# Fitting a nanobody to the helical face of a NifU-like domain

A binder at this site had to cover exposed phenylalanine, leucine, methionine and proline side chains while accommodating the histidine, aspartate, serine and glutamine among them. Burying nonpolar surface is generally favorable, but burying a polar group without a partner has a cost. The target was a NIF system FeS cluster assembly NifU N-terminal domain-containing protein from Fundidesulfovibrio, possibly one domain of it. Nothing was measured: the complexes were computed, and every outcome was judged from those models.

Target sequence: MSTRVKDSFAQLIRPVDNFNAEGVHGCTTCKKAITLQLRIVDEKVEEAGGKAEGCFYSRQCLAALISMIKGMSIYDLYPMTNADLRPHLAVVKDDYDCDVFTIGALKLALRDYEKKMAA

Starting nanobody: QVQLVETGGGSVQAGDSLTLSCAASERLDSNYVLGWYRQVPGKEREPVAALTLLLDVTNYADSVEGRFTISRDNAKNTMYLRMSSLKPEDTAVYYCAAIRAGFGGGNKTYWGQGTQVTVSS

Predicted complex (target, then binder):
Amino acid sequence: MSTRVKDSFAQLIRPVDNFNAEGVHGCTTCKKAITLQLRIVDEKVEEAGGKAEGCFYSRQCLAALISMIKGMSIYDLYPMTNADLRPHLAVVKDDYDCDVFTIGALKLALRDYEKKMAA
Amino acid sequence: QVQLVETGGGSVQAGDSLTLSCAASERLDSNYVLGWYRQVPGKEREPVAALTLLLDVTNYADSVEGRFTISRDNAKNTMYLRMSSLKPEDTAVYYCAAIRAGFGGGNKTYWGQGTQVTVSS
Repeated sequence: MSTRVKDSFAQLIRPVDNFNAEGVHGCTTCKKAITLQLRIVDEKVEEAGGKAEGCFYSRQCLAALISMIKGMSIYDLYPMTNADLRPHLAVVKDDYDCDVFTIGALKLALRDYEKKMAA
Repeated sequence: QVQLVETGGGSVQAGDSLTLSCAASERLDSNYVLGWYRQVPGKEREPVAALTLLLDVTNYADSVEGRFTISRDNAKNTMYLRMSSLKPEDTAVYYCAAIRAGFGGGNKTYWGQGTQVTVSS
């Protein structure tokens, strides 16, 4: 294991009570999926959490996203891409797709939120 | 505009330890990733170690893992690279870097001037 991680990931990567948006993206059959859960109140992210499976960097990617988006307006989330996450991964070892999967989970969570609000 | 100054380079023998310092001209917030890179003449600059300020996570190149440790002292705006069990293959110019992550993908990288580390057999 090449990365030393503080316990702060466990406190960030937790199920979100009463979430109203969830997105799962990645390869579920190879256990490399990112689950993002959001509680959105007044069009802002009140809480964020979820779970990360897979490579060493999956937990890092999700933790970074959670840390970045809490308190943000959902309208600022739509244009986010993996390029916004990648610097925070301290990528000494290249070619991990966890940033792409993590942004995919965000986009699916926003889509889930939109469907729930239209109902 | 961040200025970075490396110190602590020098000549040592294989098996020795050396600590590099990188002083930043200002406090760096959680939007920065700090790193050490090295360059051997005729080759591209390669990453050695990195520290994310957002998550306080460290990552290392396979060639230095277990031997090198990146750390920082927030009170002094200084980061460090502690290098132990040095090998002749670690001979290089070492650069510190601060990468300011931009929302919307616009990153800015600040480099130090470099410090020479030479490890003799």

Numbering is sequential along each chain and follows no antibody scheme. The nanobody initially met the target mainly through its CDR2 and CDR3 loops. Each step mutated the current lead, the best design so far, and was compared with it.

## Step 1: G105S

G105S, in CDR3, came out ahead in the prediction and became the current lead. Neither glycine nor serine kept a lasting contact with the target. Elsewhere, binder Asn59 traded a hydrogen bond to the backbone of target Leu89 for one to Gln60, and binder Ile99 replaced Ala101 against target Pro87. Serine may have restrained a glycine-rich loop, but no direct contact explained the gain.

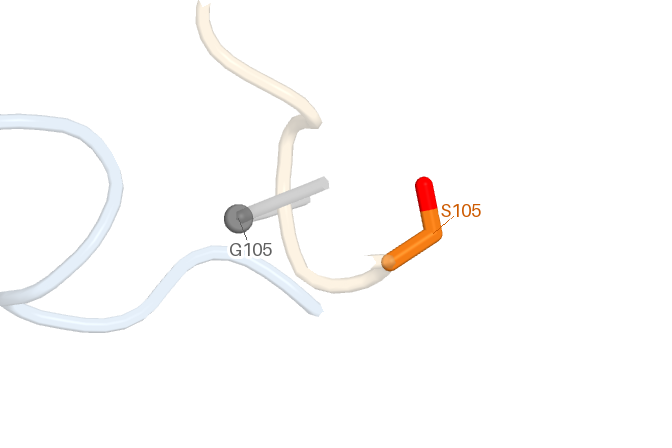
G105S with the old binder laid onto the new pose, old side chain gray and new one orange; target residues, blue in the close-ups, are too distant to be drawn here. Throughout, dashed lines are the polar contacts of just the one model drawn; only those that persist from model to model count as bonds in the text.

## Step 2: A50M and N59D

The CDR2 pair A50M and N59D came out far behind in the prediction. Binder Ala50 had only grazed target Val91, whereas methionine lay against Val92. Aspartate at 59 sat by target Thr3 and Ala90, without the Gln60 hydrogen bond or the Val91 contact. Added bulk or the loss of asparagine's donor group could have been responsible.

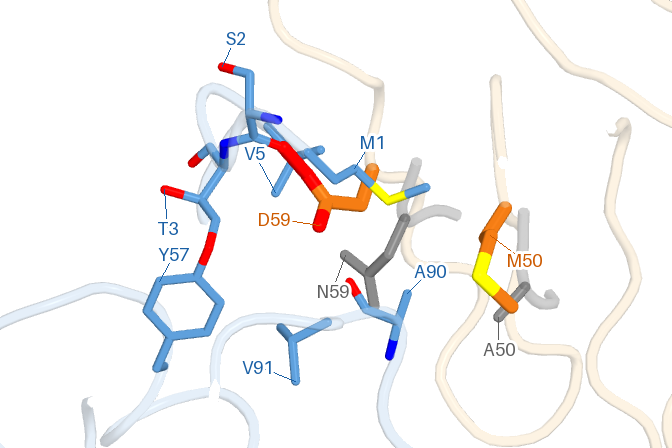
A50M and N59D, with target Thr3, Tyr57, Ala90 and Val91.

## Step 3: L55H

L55H, in CDR2, finished about level with the current lead, which was kept. Leucine had rested on target Phe9, Ala63 and Ala64. Histidine gave up Ala64, reached Leu12 and hydrogen-bonded to Ser67, while binder Asn59 switched its hydrogen bond from target Gln60 to Tyr57. This largely nonpolar patch seemed to tolerate a polar ring that found a partner.

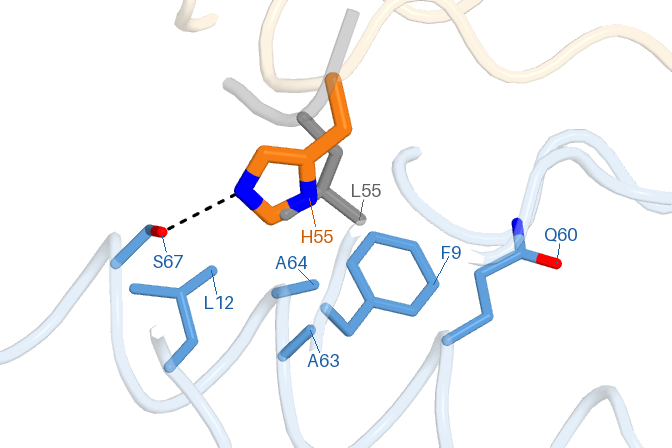
L55H, with target Phe9, Leu12, Ala63, Ala64 and Ser67.

## Step 4: A101H

With A101H in CDR3, the design fell far behind in the prediction. Alanine had sat against target Asp84, and the variant could not be placed reliably on the target. The likeliest reading was that a ring needed more room than this position offered.

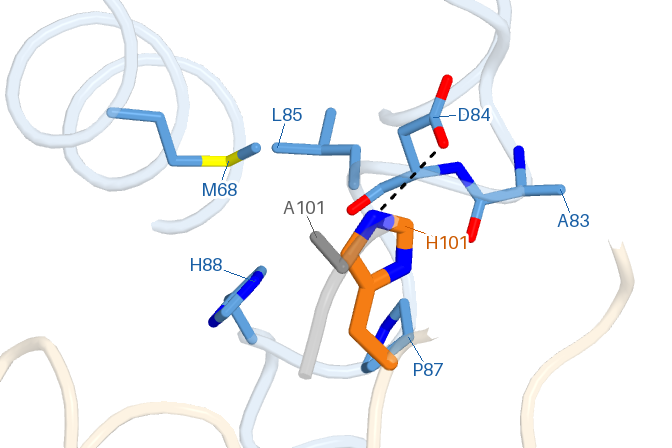
A101H, with target Asp84, Pro87 and His88.

## Step 5: L54R

The prediction put L54R, in CDR2, far behind. Leucine had touched target Ser67, Met68 and His88. Arginine kept Ser67 and Met68 but lost His88 and formed no salt bridge. A long, charged side chain was probably a poor substitute for compact hydrocarbon here.

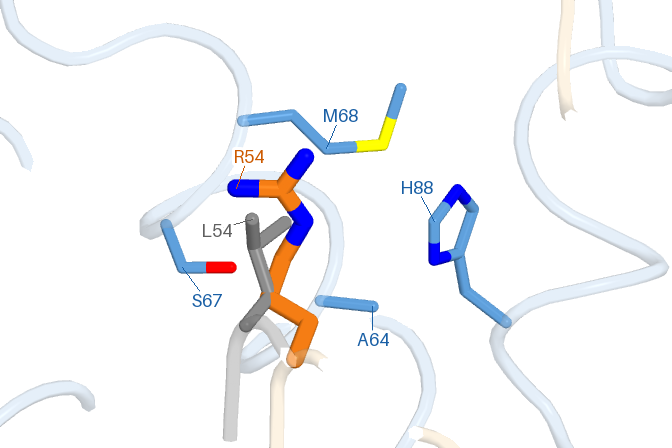
L54R, with target Ala64, Ser67, Met68 and His88.

## Step 6: L55V

L55V came out far behind in the prediction. Where leucine had covered target Phe9, Ala63 and Ala64, valine yielded no dependable model of the complex. It is just as nonpolar in character but one carbon shorter, so it may have failed to fill the patch.

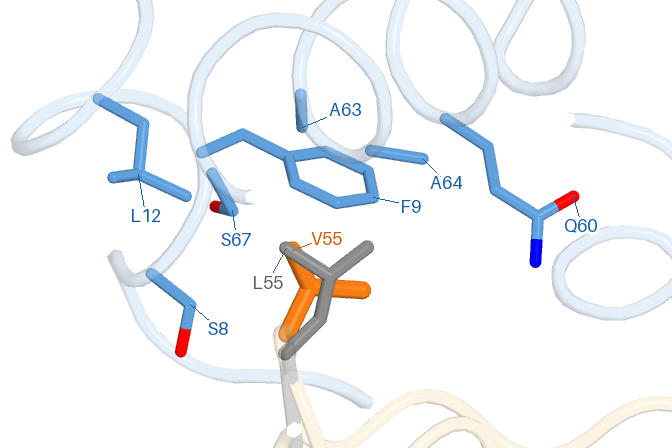
L55V, with target Phe9, Leu12, Ala63 and Ala64.

## Step 7: V57L and N107D

Together, V57L in CDR2 and N107D in CDR3 landed far behind in the prediction. Binder Val57 had leaned on target Phe9, and binder Asn107 had hydrogen-bonded to the backbone of target Ala83. The variant's placement was too uncertain to read. Leucine changes the shape at 57, and aspartate cannot donate to a backbone carbonyl, so either could have mattered.

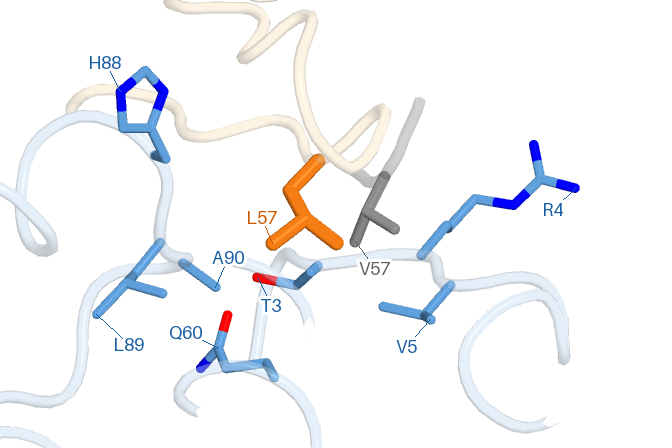
V57L, with target Thr3, Val5, Gln60, His88 and Ala90.

## Step 8: L55N

L55N also trailed far behind in the prediction, with no trustworthy arrangement on the target. Asparagine is close to leucine in size, but offers an amide to the nonpolar surface of target Phe9, Ala63 and Ala64. It may have lacked histidine's combination of a broad ring and the reach to target Ser67.

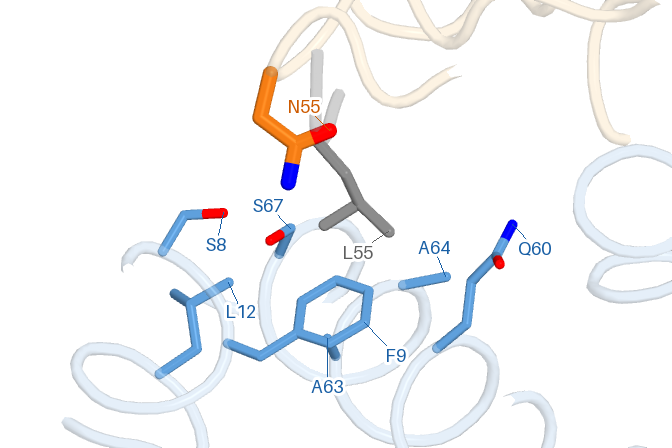
L55N laid onto the earlier design's pose, with target Phe9, Ala63, Ala64 and Ser67.

## Step 9: L55M

L55M left the design far behind in the prediction. No reliable complex emerged to show whether methionine could take over leucine's contacts with target Phe9, Ala63 and Ala64. Hydrophobicity alone appeared insufficient, and a flexible, unbranched chain may have filled the space poorly.

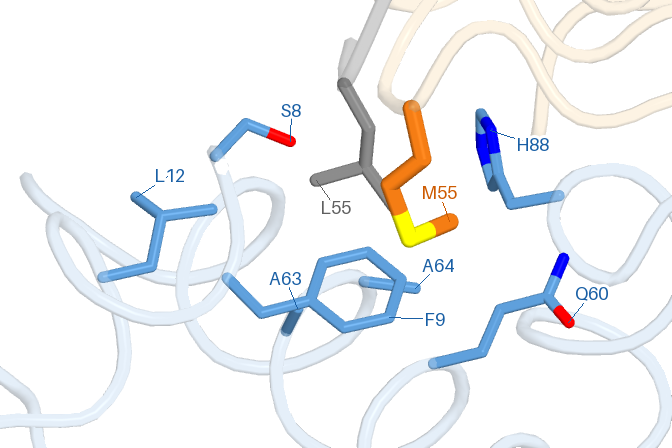
L55M, with target Phe9, Leu12, Ala63 and Ala64.

## Step 10: T58K and A101L

Combining T58K in CDR2 with A101L in CDR3 put the design far behind in the prediction, its position unresolved. Binder Thr58 had made no persistent target contact, while Ala101 had adjoined target Asp84. Crowding at 101 would agree with the histidine result, though the lysine could not be excluded as a cause.

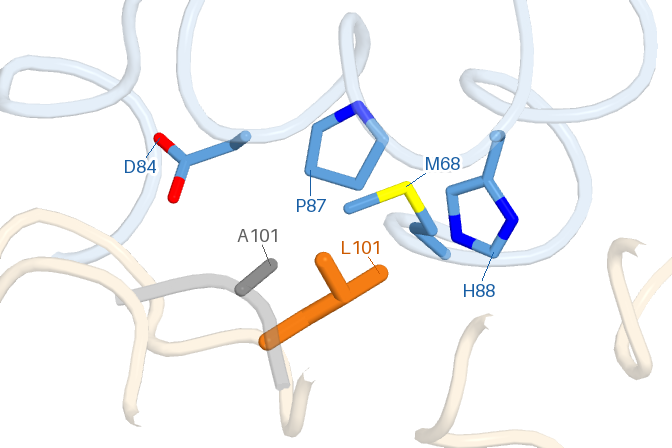
A101L, with target Met68, Asp84, Pro87 and His88.

## Step 11: A50Y and F103L

A50Y with the CDR3 mutation F103L came out far behind in the prediction and gave no credible docking. Binder Ala50 had brushed target Val91. Binder Phe103 had lain across target Met68, Met72 and Met80, with its backbone hydrogen-bonded to Asp84. Both enlargements of position 50 had now fared badly, but neither was tested alone, leaving leucine's effect at 103 unknown.

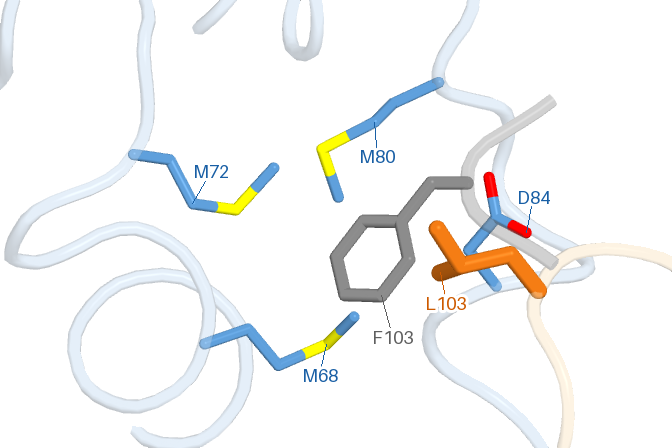
F103L, with target Met68, Met72, Met80 and Asp84.

## Step 12: I99P and G104N

Two CDR3 mutations, I99P and G104N, dropped the design far behind in the prediction. Proline kept only a faint version of isoleucine's contact with target Pro87. The backbone hydrogen bonds from binder positions 103 and 104 to target Asp84 both disappeared. Adding proline and removing glycine each restrict backbone geometry, so either may have distorted the loop.

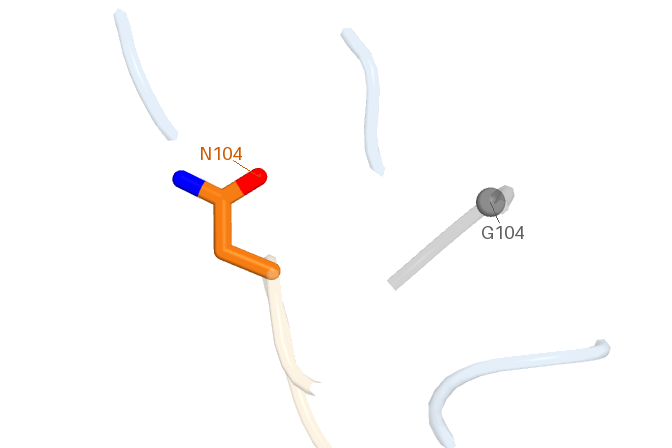
G104N with the old binder laid onto the new pose, and no target residue near enough to be drawn.

## Step 13: T52N and A101T

T52N in CDR2 with A101T came out roughly even, and the current lead stayed. Binder Thr52 had simply touched target His88, whereas asparagine hydrogen-bonded to it. Threonine at 101 met target Pro87 and His88 in place of Asp84. Modest growth at 101 seemed tolerable in this pairing, although opposing effects could have cancelled.

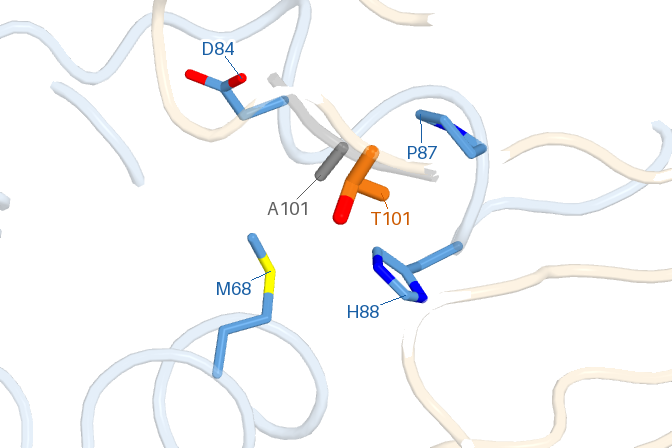
A101T, with target Asp84, Pro87 and His88.

## Step 14: T52N and L55I

Paired with L55I, T52N came out ahead in the prediction, and both mutations entered the current lead. Binder Asn52 hydrogen-bonded to the side chain and backbone of target His88. Isoleucine at 55 kept target Ala63 and Ala64 and exchanged Phe9 for Leu12 and Gln60. Binder Ala101 and Asn107 gained contact with target Pro87, while binder Phe103 lost its backbone bond to Asp84.

Isoleucine preserves leucine's volume with different branching, which may have suited the patch. Neither mutation was tested alone, so the credit belonged to the pair.

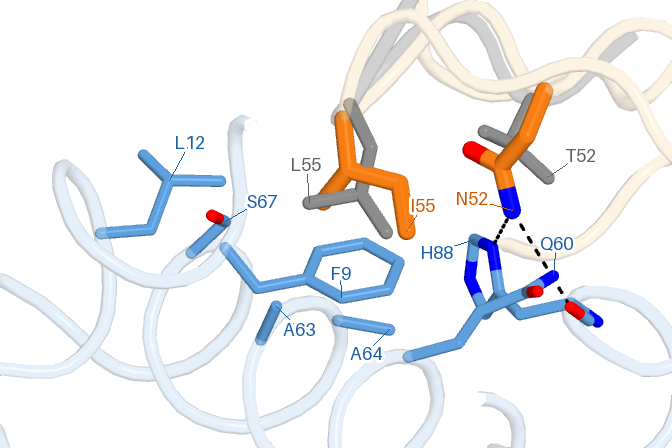
T52N and L55I, with target Leu12, Gln60, Ala63, Ala64 and His88.

## Step 15: V57I

V57I made little difference to the prediction and was not kept. Valine had touched target Phe9 and Phe56, while isoleucine touched only Phe9. Binder Phe103 gained contact with target Asp84 as Gly104 lost its backbone bond to that residue. The extra carbon appeared to fit without adding useful contact.

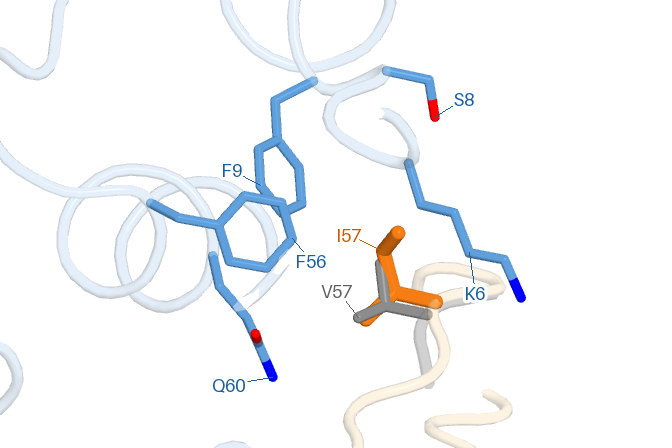
V57I, with target Phe9, Phe56 and Gln60.

## Step 16: N107S

N107S came out behind in the prediction. Asparagine had hydrogen-bonded to the backbone of target Ala83 and rested against Pro87. Serine lost the bond and only skimmed the proline, suggesting that it was too short to do either job.

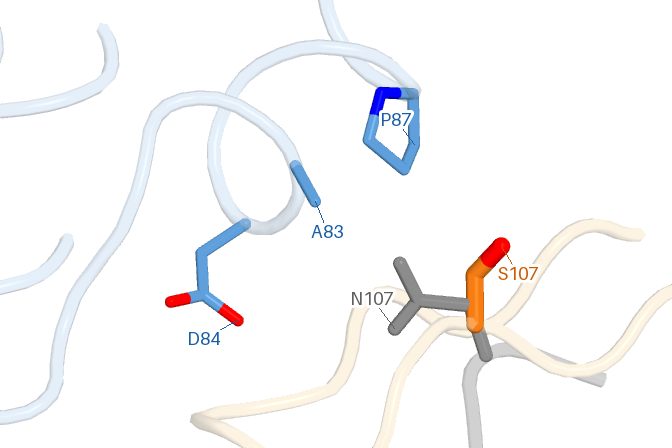
N107S, with target Ala83, Asp84 and Pro87.

## Step 17: F103V

F103V moved ahead in the prediction and became the current lead. In the preceding lead, phenylalanine had lain against target Met72, Asp76, Pro79 and Met80. Valine left Asp76 and Pro79 and settled among Met68, Met72 and Met80. A compact branched group may have nested among the methionines better than the ring.

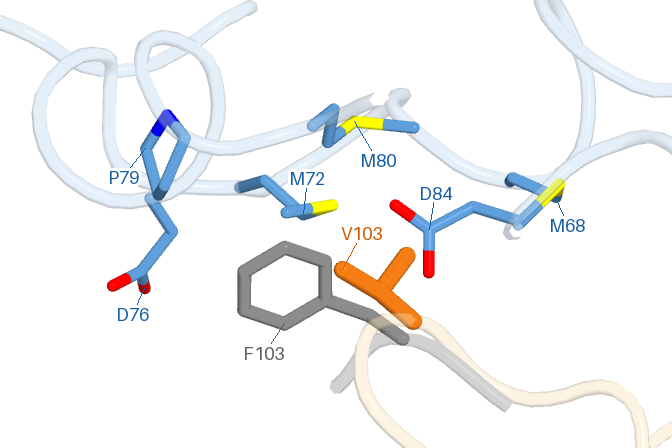
F103V, with target Met68, Met72, Asp76, Pro79 and Met80.

## The resulting design

The best design carried T52N, L55I, F103V and G105S. It came out far ahead of the starting nanobody in the prediction, though its modelled interface was only moderately confident.

Final sequence: QVQLVETGGGSVQAGDSLTLSCAASERLDSNYVLGWYRQVPGKEREPVAALNLLIDVTNYADSVEGRFTISRDNAKNTMYLRMSSLKPEDTAVYYCAAIRAGVGSGNKTYWGQGTQVTVSS

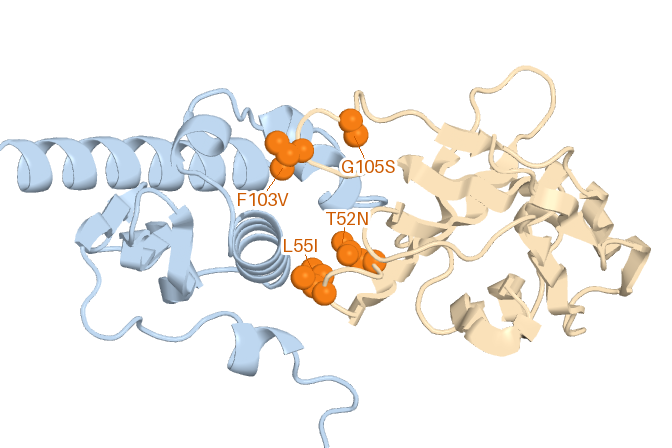
The whole final complex, with the target pale blue, the binder pale orange and side chains that differ from the start as orange spheres.

## What this target wants from a binder

In CDR2, the predictions favored closely fitted nonpolar side chains: Leu54 against target Ala64, Ser67 and His88, Ile55 against Leu12, Gln60, Ala63 and Ala64, and valine or isoleucine at 57 against Phe9. Isoleucine at 55 was favored together with Asn52, which hydrogen-bonded to target His88. The final model also linked binder Asn59 to target Gln60 and formed a salt bridge from binder Asp56 to target Lys6.

In CDR3, they favored valine at 103 among the target's methionines, a small residue at 101 beside target Pro87, serine at 105, and asparagine at 107 to reach the backbone of target Ala83. Binder Ile99 against target Pro87 and Gly104, whose backbone bonded to target Asp84, seemed worth preserving.

The predictions disfavored arginine at 54, valine, asparagine or methionine at 55, histidine at 101 and serine at 107. Bulk at 50, leucine at 57 or 101, aspartate at 59 or 107, proline at 99 and asparagine at 104 were suspect, but were tested only in pairs. Even conservative swaps could upset the modelled complex, so side-chain shape appeared to matter as much as chemical class.